Client: The target is nicotinamide-nucleotide amidase from Actinomycetes: MSAVYRGGVVVYATDLKAELAGVPEDLLAAVGPVHPDTAAALATGVRMRLGADYGLATTGVAGPDPQAGVSAGTVYVAAAGARSVQVRKLQLNGDRETIRRASVQAVLELGAALVAEELD

The starting antibody Fv, numbered sequentially along each chain, is: VH: EVQLLESGGGLVQPGGSLRLSCAASGFFLALLEMAWVRQAPGKGLEWVSRINPGGDDTHYADSVKGRFTISRDNSKNTLYLQMNSLRAEDTAVYYCAGRYTITRDEDGRLRDIQKDHWGQGTLVTVSS VL: DIQMTQSPSSLSASVGDRVTITCRASQSVKDNLAWYQQKPGKAPKLLIYKASKLQTGVPSRFSGSGSGTEFSLTISGLQPDDFATYYCQQDDRYTDTFGQGTKVEIK

Backbone model:
Amino acid sequence: MSAVYRGGVVVYATDLKAELAGVPEDLLAAVGPVHPDTAAALATGVRMRLGADYGLATTGVAGPDPQAGVSAGTVYVAAAGARSVQVRKLQLNGDRETIRRASVQAVLELGAALVAEELD
Amino acid sequence: EVQLLESGGGLVQPGGSLRLSCAASGFFLALLEMAWVRQAPGKGLEWVSRINPGGDDTHYADSVKGRFTISRDNSKNTLYLQMNSLRAEDTAVYYCAGRYTITRDEDGRLRDIQKDHWGQGTLVTVSS
Amino acid sequence: DIQMTQSPSSLSASVGDRVTITCRASQSVKDNLAWYQQKPGKAPKLLIYKASKLQTGVPSRFSGSGSGTEFSLTISGLQPDDFATYYCQQDDRYTDTFGQGTKVEIK
Repeated sequence: MSAVYRGGVVVYATDLKAELAGVPEDLLAAVGPVHPDTAAALATGVRMRLGADYGLATTGVAGPDPQAGVSAGTVYVAAAGARSVQVRKLQLNGDRETIRRASVQAVLELGAALVAEELD
Repeated sequence: EVQLLESGGGLVQPGGSLRLSCAASGFFLALLEMAWVRQAPGKGLEWVSRINPGGDDTHYADSVKGRFTISRDNSKNTLYLQMNSLRAEDTAVYYCAGRYTITRDEDGRLRDIQKDHWGQGTLVTVSS
Repeated sequence: DIQMTQSPSSLSASVGDRVTITCRASQSVKDNLAWYQQKPGKAPKLLIYKASKLQTGVPSRFSGSGSGTEFSLTISGLQPDDFATYYCQQDDRYTDTFGQGTKVEIK
């Protein structure tokens, strides 16, 4: 079996810490934890830290309350390979667990699509 | 506003070394696949090297393999090219370039956004 | 390295003309083909990526087509701003080689 996926980070705004590898502090200060550039940096950092072929990350607001000026249900998912990083914005509905589960499904689908593109 | 600025060019004797830098402003280098592309006076573009966003996947043109090393320091927002064993045919303007592709699914619509950024170039002259 | 061959090396055309530049790869690059415009003393500017996708801010008179080993850039209704040198570039998995360039000159 391929070692296609070796790590990922599911991050919600209130869970972000300085220990998020590969995310520059000035990026976080400029755009915040829930942003497409932040998601891309997270995926790249995870890939590097774990020594993987691909890194997957999600950052968003699971709710019920808004966070960092972003409404509940807003999620960015990102997949980083050796050459490219892809990001998808989601607007999800439901309770915290429903949003988290949908985010994981979406980032896995994005990762699979990236793998298929690179293997062609 | 996104800007890439190369530095470190100059006159060097054959066999010598130079280190080029490319400083990025207005964006975060960590998001981009980066490349060096050169152009000898009056000639076309020649790809030299590229490096992925993470810095762990590097590739070189056959003409520079073993002599040049691409690297990046994402914490300093800077790309580098270490050039050793320089030859007259390495004389060129050296451009730093970066690419960034994002696919956005917003309101059920898929859109690809390709970003392409180039510096102004730095001249390397290899001459006795 | 993959060899990229452009045709023609130069051409002369008038404002309003339709011009076509071709690019051939020595082996398949799928749709991993970009087109660049370069004016004297300036850095190249991306026009087309993935063989046929128009870069943001590039006029719709530019179009790209092809896949595998054969590609074309077409300018429909040439404008004064379009007199420049054009390069194809393959950006397949390992290398990013350029064609030798095509200079488009005013007739």

Consultant: None of these binders has been made or tested, so every structure and outcome is a prediction.

Client: The antibody's H:F28 rests against the target's P24, D26 and L27. Does H:F28E hurt or help binding?

Consultant: It hurts predicted binding, and the variant finds no reliable pose. Glutamate probably gives up nonpolar contact while bringing a negative charge near D26. Residues without H: or L: are always the target's.

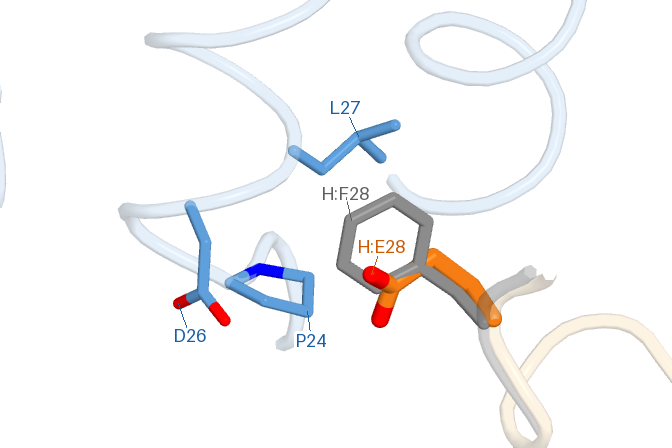
H:F28E laid onto the earlier pose near P24, D26 and L27, with the old side chain gray, the new one orange and target residues blue. The close-ups each come from a single predicted structure, whose polar contacts are dashed; the text goes by what most predictions agree on, which may be fewer bonds.

Client: Does H:F28Y, at the same patch, tighten or loosen the complex?

Consultant: It loosens the modelled complex, again leaving the pose uncertain. The ring survives, so the added hydroxyl may be what fits poorly. The starting design remains our template.

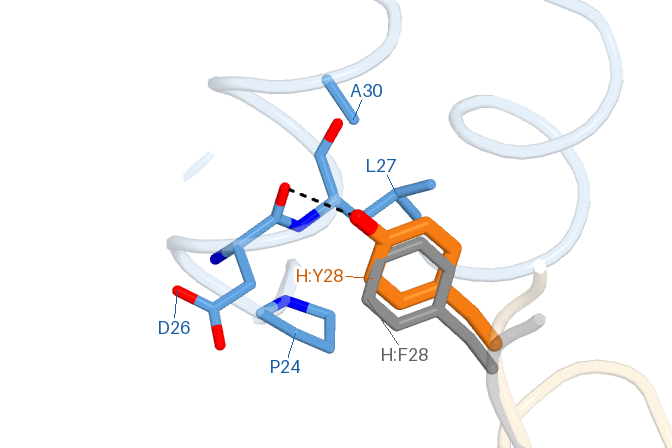
H:F28Y beside the target's P24, D26, L27 and A30.

Client: In CDR-H3, H:Y100 hydrogen-bonds to D37 and H:I102 contacts V87. True or false: H:Y100R with H:I102V strengthens binding.

Consultant: True, predicted binding improves, and this becomes the template. H:R100 has no stable partner, and H:V102 only grazes V85 and Q86. Elsewhere, H:R104 gains a salt bridge to E117, while H:L31 leaves A40 and A41, and H:D105 leaves R88. These contacts don't clearly explain the gain, and neither swap can be credited alone.

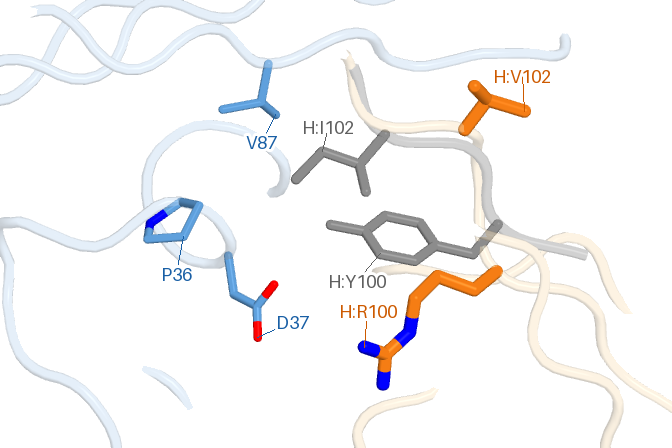
H:Y100R and H:I102V with P36, D37 and V87.

Client: H:T101 touches V85, and L:D91 has a backbone hydrogen bond with R83. Do H:T101S and L:D91L together hurt or help?

Consultant: Neither, by prediction, so the template stays. H:S101 contacts S84 instead and H:V102 settles against Q86, but L:L91 holds no contact and the bridge from H:R104 to E117 goes. Gains and losses may cancel.

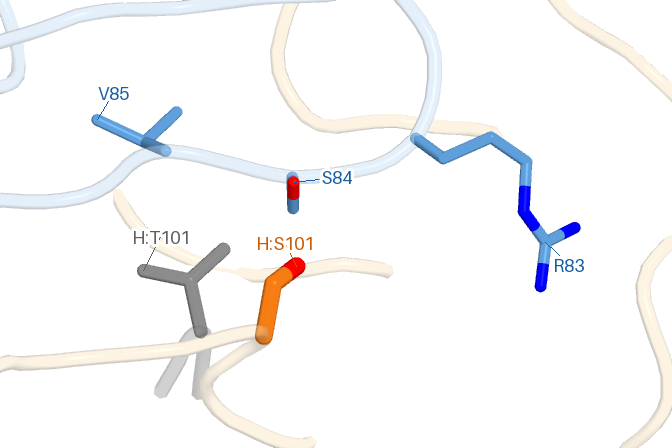
H:T101S with R83, S84 and V85.

Client: H:D56 in CDR-H2 forms a salt bridge with R47 and lies against M48. What does H:D56W do to the complex?

Consultant: It loosens the modelled complex greatly, with no dependable pose, and is dropped. Tryptophan cannot balance the charge of R47, and its bulk may be hard to accommodate.

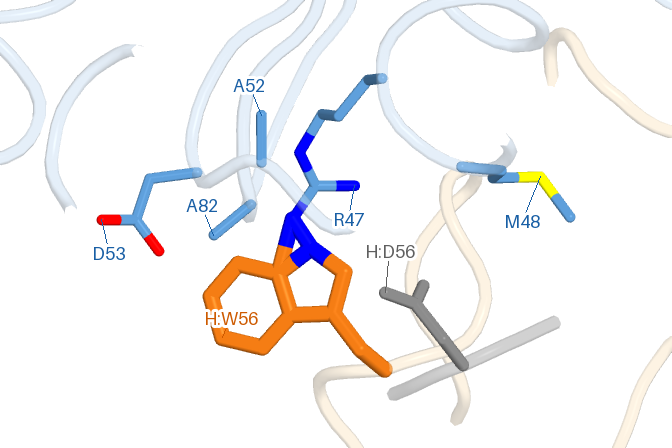
H:D56W with R47, M48, A52, D53 and A82.

Client: H:R111 has no lasting contact with the target. True or false: H:R111G strengthens binding.

Consultant: True, computed binding improves, giving a new template. Glycine makes no steady contact either, but H:T103 now touches Q86 and pairs backbone to backbone with V87. H:R104 trades its E117 bridge for contact with P36. Glycine may free CDR-H3 to lie along the target's strand.

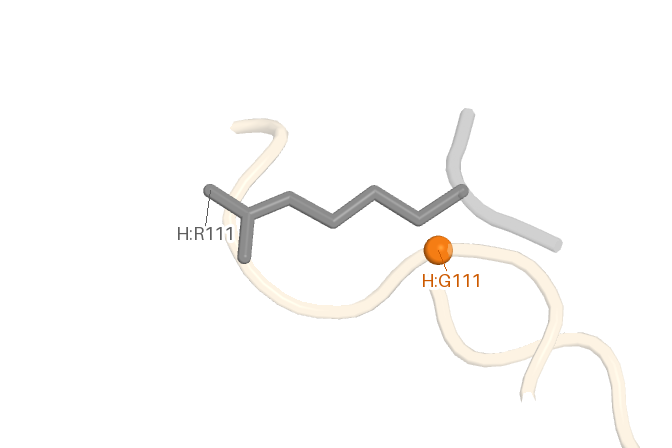
H:R111G, with no target residue near enough to draw.

Client: H:F28 now sits against the target's D26, L27 and A30, while H:R50 touches R83 despite their like charges. Do H:F28Y and H:R50D hurt or help?

Consultant: They hurt in the prediction and are not kept. H:Y28 touches D26 and L27 and hydrogen-bonds to the D26 backbone, and H:L110 reaches Q86. However, H:D50 finds no partner, H:E33 loses its salt bridge and packing with R83, and H:R99 is no longer near R83. The charge reversal may disturb that site, but H:F28Y was unfavorable alone, so the blame is uncertain.

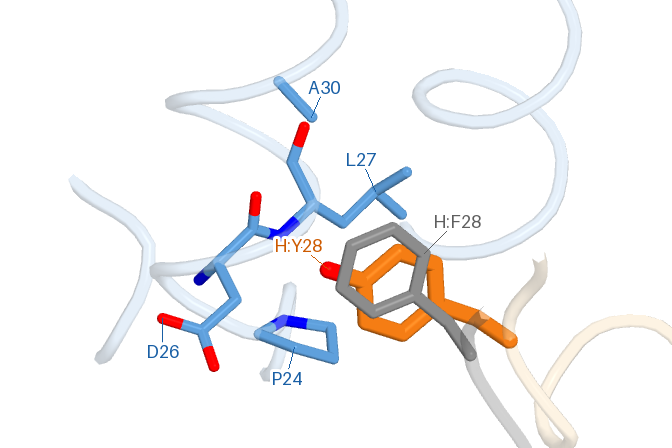
H:F28Y with the target's P24, D26, L27 and A30.

Client: Back to L:D91 in CDR-L3 and its backbone bond with R83. Does L:D91S tighten or loosen the complex?

Consultant: Neither; modelled binding is about the same, and the template stands. Serine keeps the bond, which suggests the acidic side chain is dispensable.

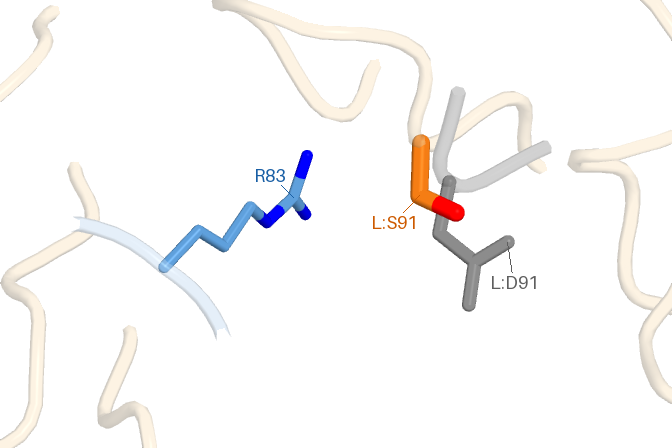
L:D91S beside R83.

Client: True or false: H:F28L, replacing the ring against the target's D26, L27 and A30, strengthens binding.

Consultant: False; predicted binding gets much weaker, and no trustworthy pose emerges. Being nonpolar is apparently not enough. Given glutamate and tyrosine too, this patch seems to prefer a broad, flat ring without a polar tip, so phenylalanine stays.

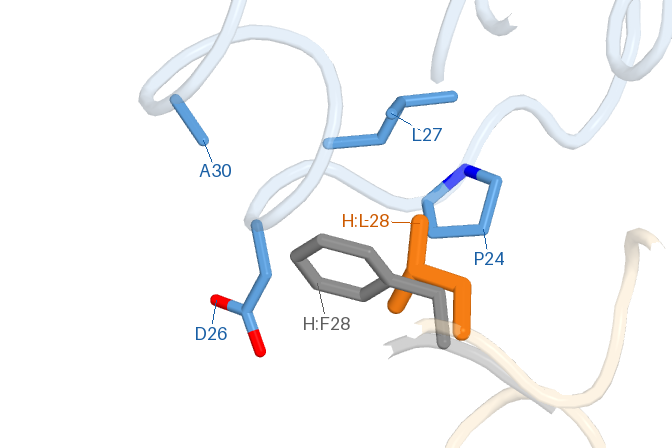
H:F28L with the target's P24, D26, L27 and A30.

Client: H:R104 touches P36 and forms a salt bridge with D37, and H:D105 pairs its backbone with that of V87. Do H:R104I and H:D105I hurt or help?

Consultant: They help predicted binding, and both enter the template. H:I104 keeps P36 without the bridge. H:I105 leans on Q86 and bonds to the backbones of V87 and K89. H:T101 gains a backbone pairing with V85, though H:T103 leaves Q86. Isoleucine favors extended backbones, so the pair may help the loop join the target's strand, but their separate shares are unknown.

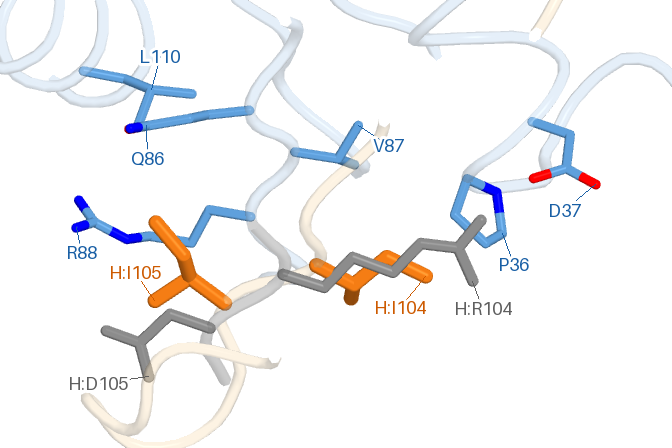
H:R104I and H:D105I with the target's P36, D37, Q86, V87, R88 and L110.

Client: H:D57 rests on A82. Is the complex tighter or looser with H:D57Y?

Consultant: Neither, in the model, so the template is unchanged. Tyrosine still contacts A82, while L:D96 loses its salt bridge to R83. The larger side chain seems to bring no net benefit.

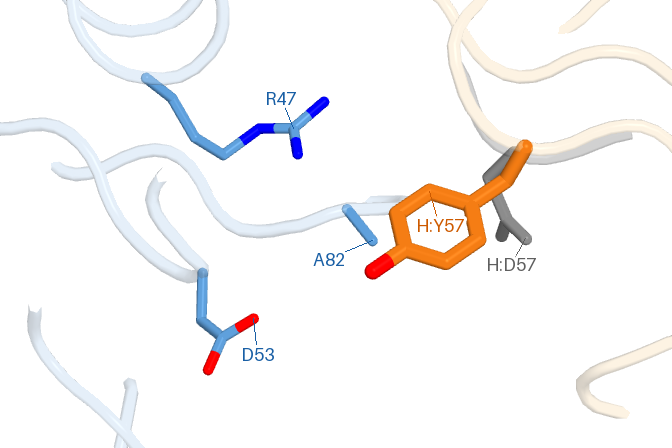
H:D57Y with R47, D53 and A82.

Client: H:A30 in CDR-H1 touches P24. True or false: H:A30I strengthens binding.

Consultant: True, binding is predicted to improve, and the template takes this swap. Isoleucine keeps P24 and also reaches A41 on a helix, probably covering nonpolar surface that alanine is too short for.

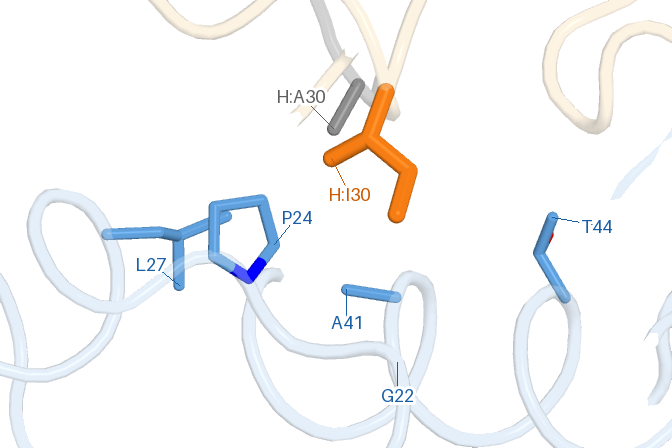
H:A30I with G22, P24, L27, A41 and T44.

Client: H:D56 still pairs with R47 and touches M48. Does H:D56Y hurt or help?

Consultant: It hurts predicted binding badly, so aspartate stays. Tyrosine hydrogen-bonds to R47 and lies against R47 and M48, but the salt bridge is gone, and H:N52 loses its hydrogen bond and packing with A82. As with tryptophan, a bulky neutral ring seems a poor substitute for a small acid.

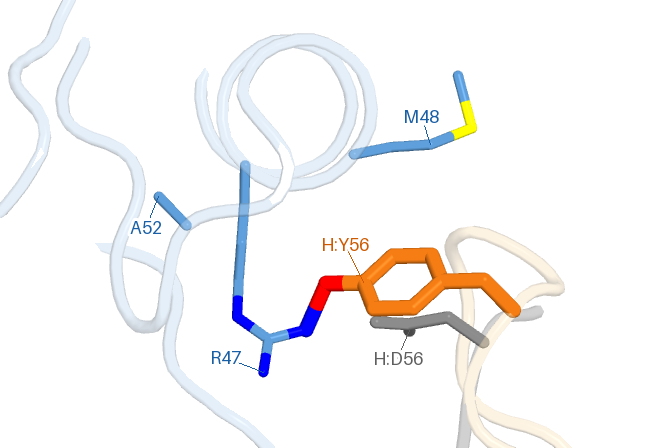
H:D56Y with R47, M48 and A52.

Client: H:G54 only brushes T44 and M48, as L:D92 does R83. Do H:G54Y and L:D92N tighten or loosen the complex?

Consultant: They loosen the modelled complex sharply and are discarded. Yet H:Y54 contacts T44, G45 and M48, L:N92 makes a backbone bond with R83, and L:D91 gains a salt bridge to it, while L:R93 loses its backbone bond there. The contacts don't explain so large a loss. CDR-H2 may need glycine's small size or flexibility, but no variant isolates that swap.

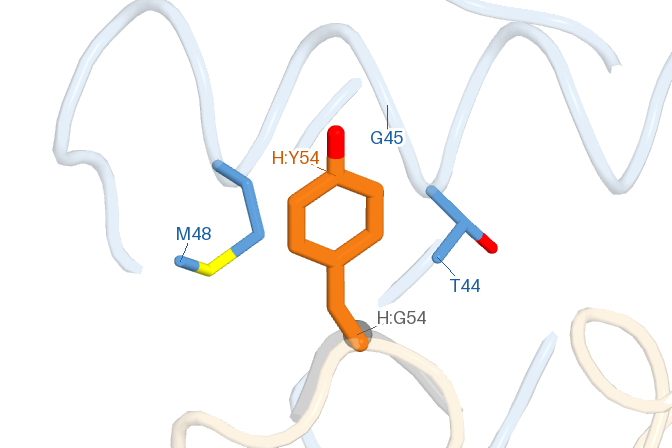
H:G54Y with T44, G45 and M48.

Client: In the template, L:R93 has that backbone bond with R83. True or false: L:R93S strengthens binding.

Consultant: False; predicted binding is essentially unchanged, and the template stays. Serine scarcely reaches R83, so this bond probably contributes little.

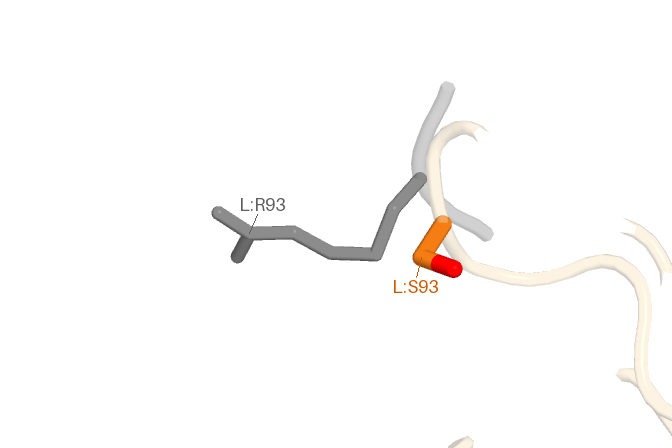
L:R93S, with no target residue close enough to show.

Client: Which design is best overall?

Consultant: The one carrying H:A30I, H:Y100R, H:I102V, H:R104I, H:D105I and H:R111G. It is predicted to bind far better than the start, with a confidently modelled interface. Its sequence is: VH: EVQLLESGGGLVQPGGSLRLSCAASGFFLILLEMAWVRQAPGKGLEWVSRINPGGDDTHYADSVKGRFTISRDNSKNTLYLQMNSLRAEDTAVYYCAGRRTVTIIEDGRLGDIQKDHWGQGTLVTVSS VL: DIQMTQSPSSLSASVGDRVTITCRASQSVKDNLAWYQQKPGKAPKLLIYKASKLQTGVPSRFSGSGSGTEFSLTISGLQPDDFATYYCQQDDRYTDTFGQGTKVEIK

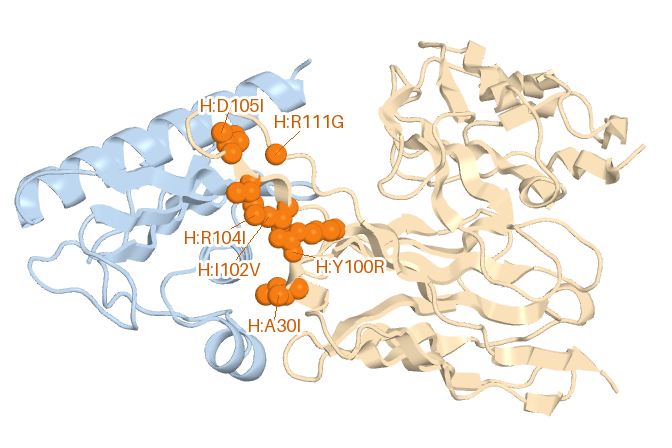
The whole final complex, with the target pale blue, the binder pale orange and side chains that differ from the start as orange spheres.

Client: What does this target want from a binder?

Consultant: The predictions favor nonpolar contact from CDR-H1: phenylalanine at H:28 against the target's D26, L27 and A30, and isoleucine at H:30 spanning P24 and A41. In CDR-H2 they favor a small acid, H:D56, facing R47, with H:N52 bonded to the backbone of A82. R83 is held by salt bridges from H:E33 and L:D96, while nearby L:91 and L:93 tolerate serine.

They also favor a CDR-H3 whose backbone pairs with V85, V87 and K89, through the beta-branched H:T101, H:T103 and H:I105, with glycine at H:111. In that arrangement H:V102 covers A40, H:I104 covers P36 and H:R100 bridges to D37, though their individual worth is unresolved.

The predictions argue against glutamate, tyrosine or leucine at H:28, large aromatics at H:56, and the pairs H:F28Y with H:R50D and H:G54Y with L:D92N. Added contacts alone are no assurance of better predicted binding.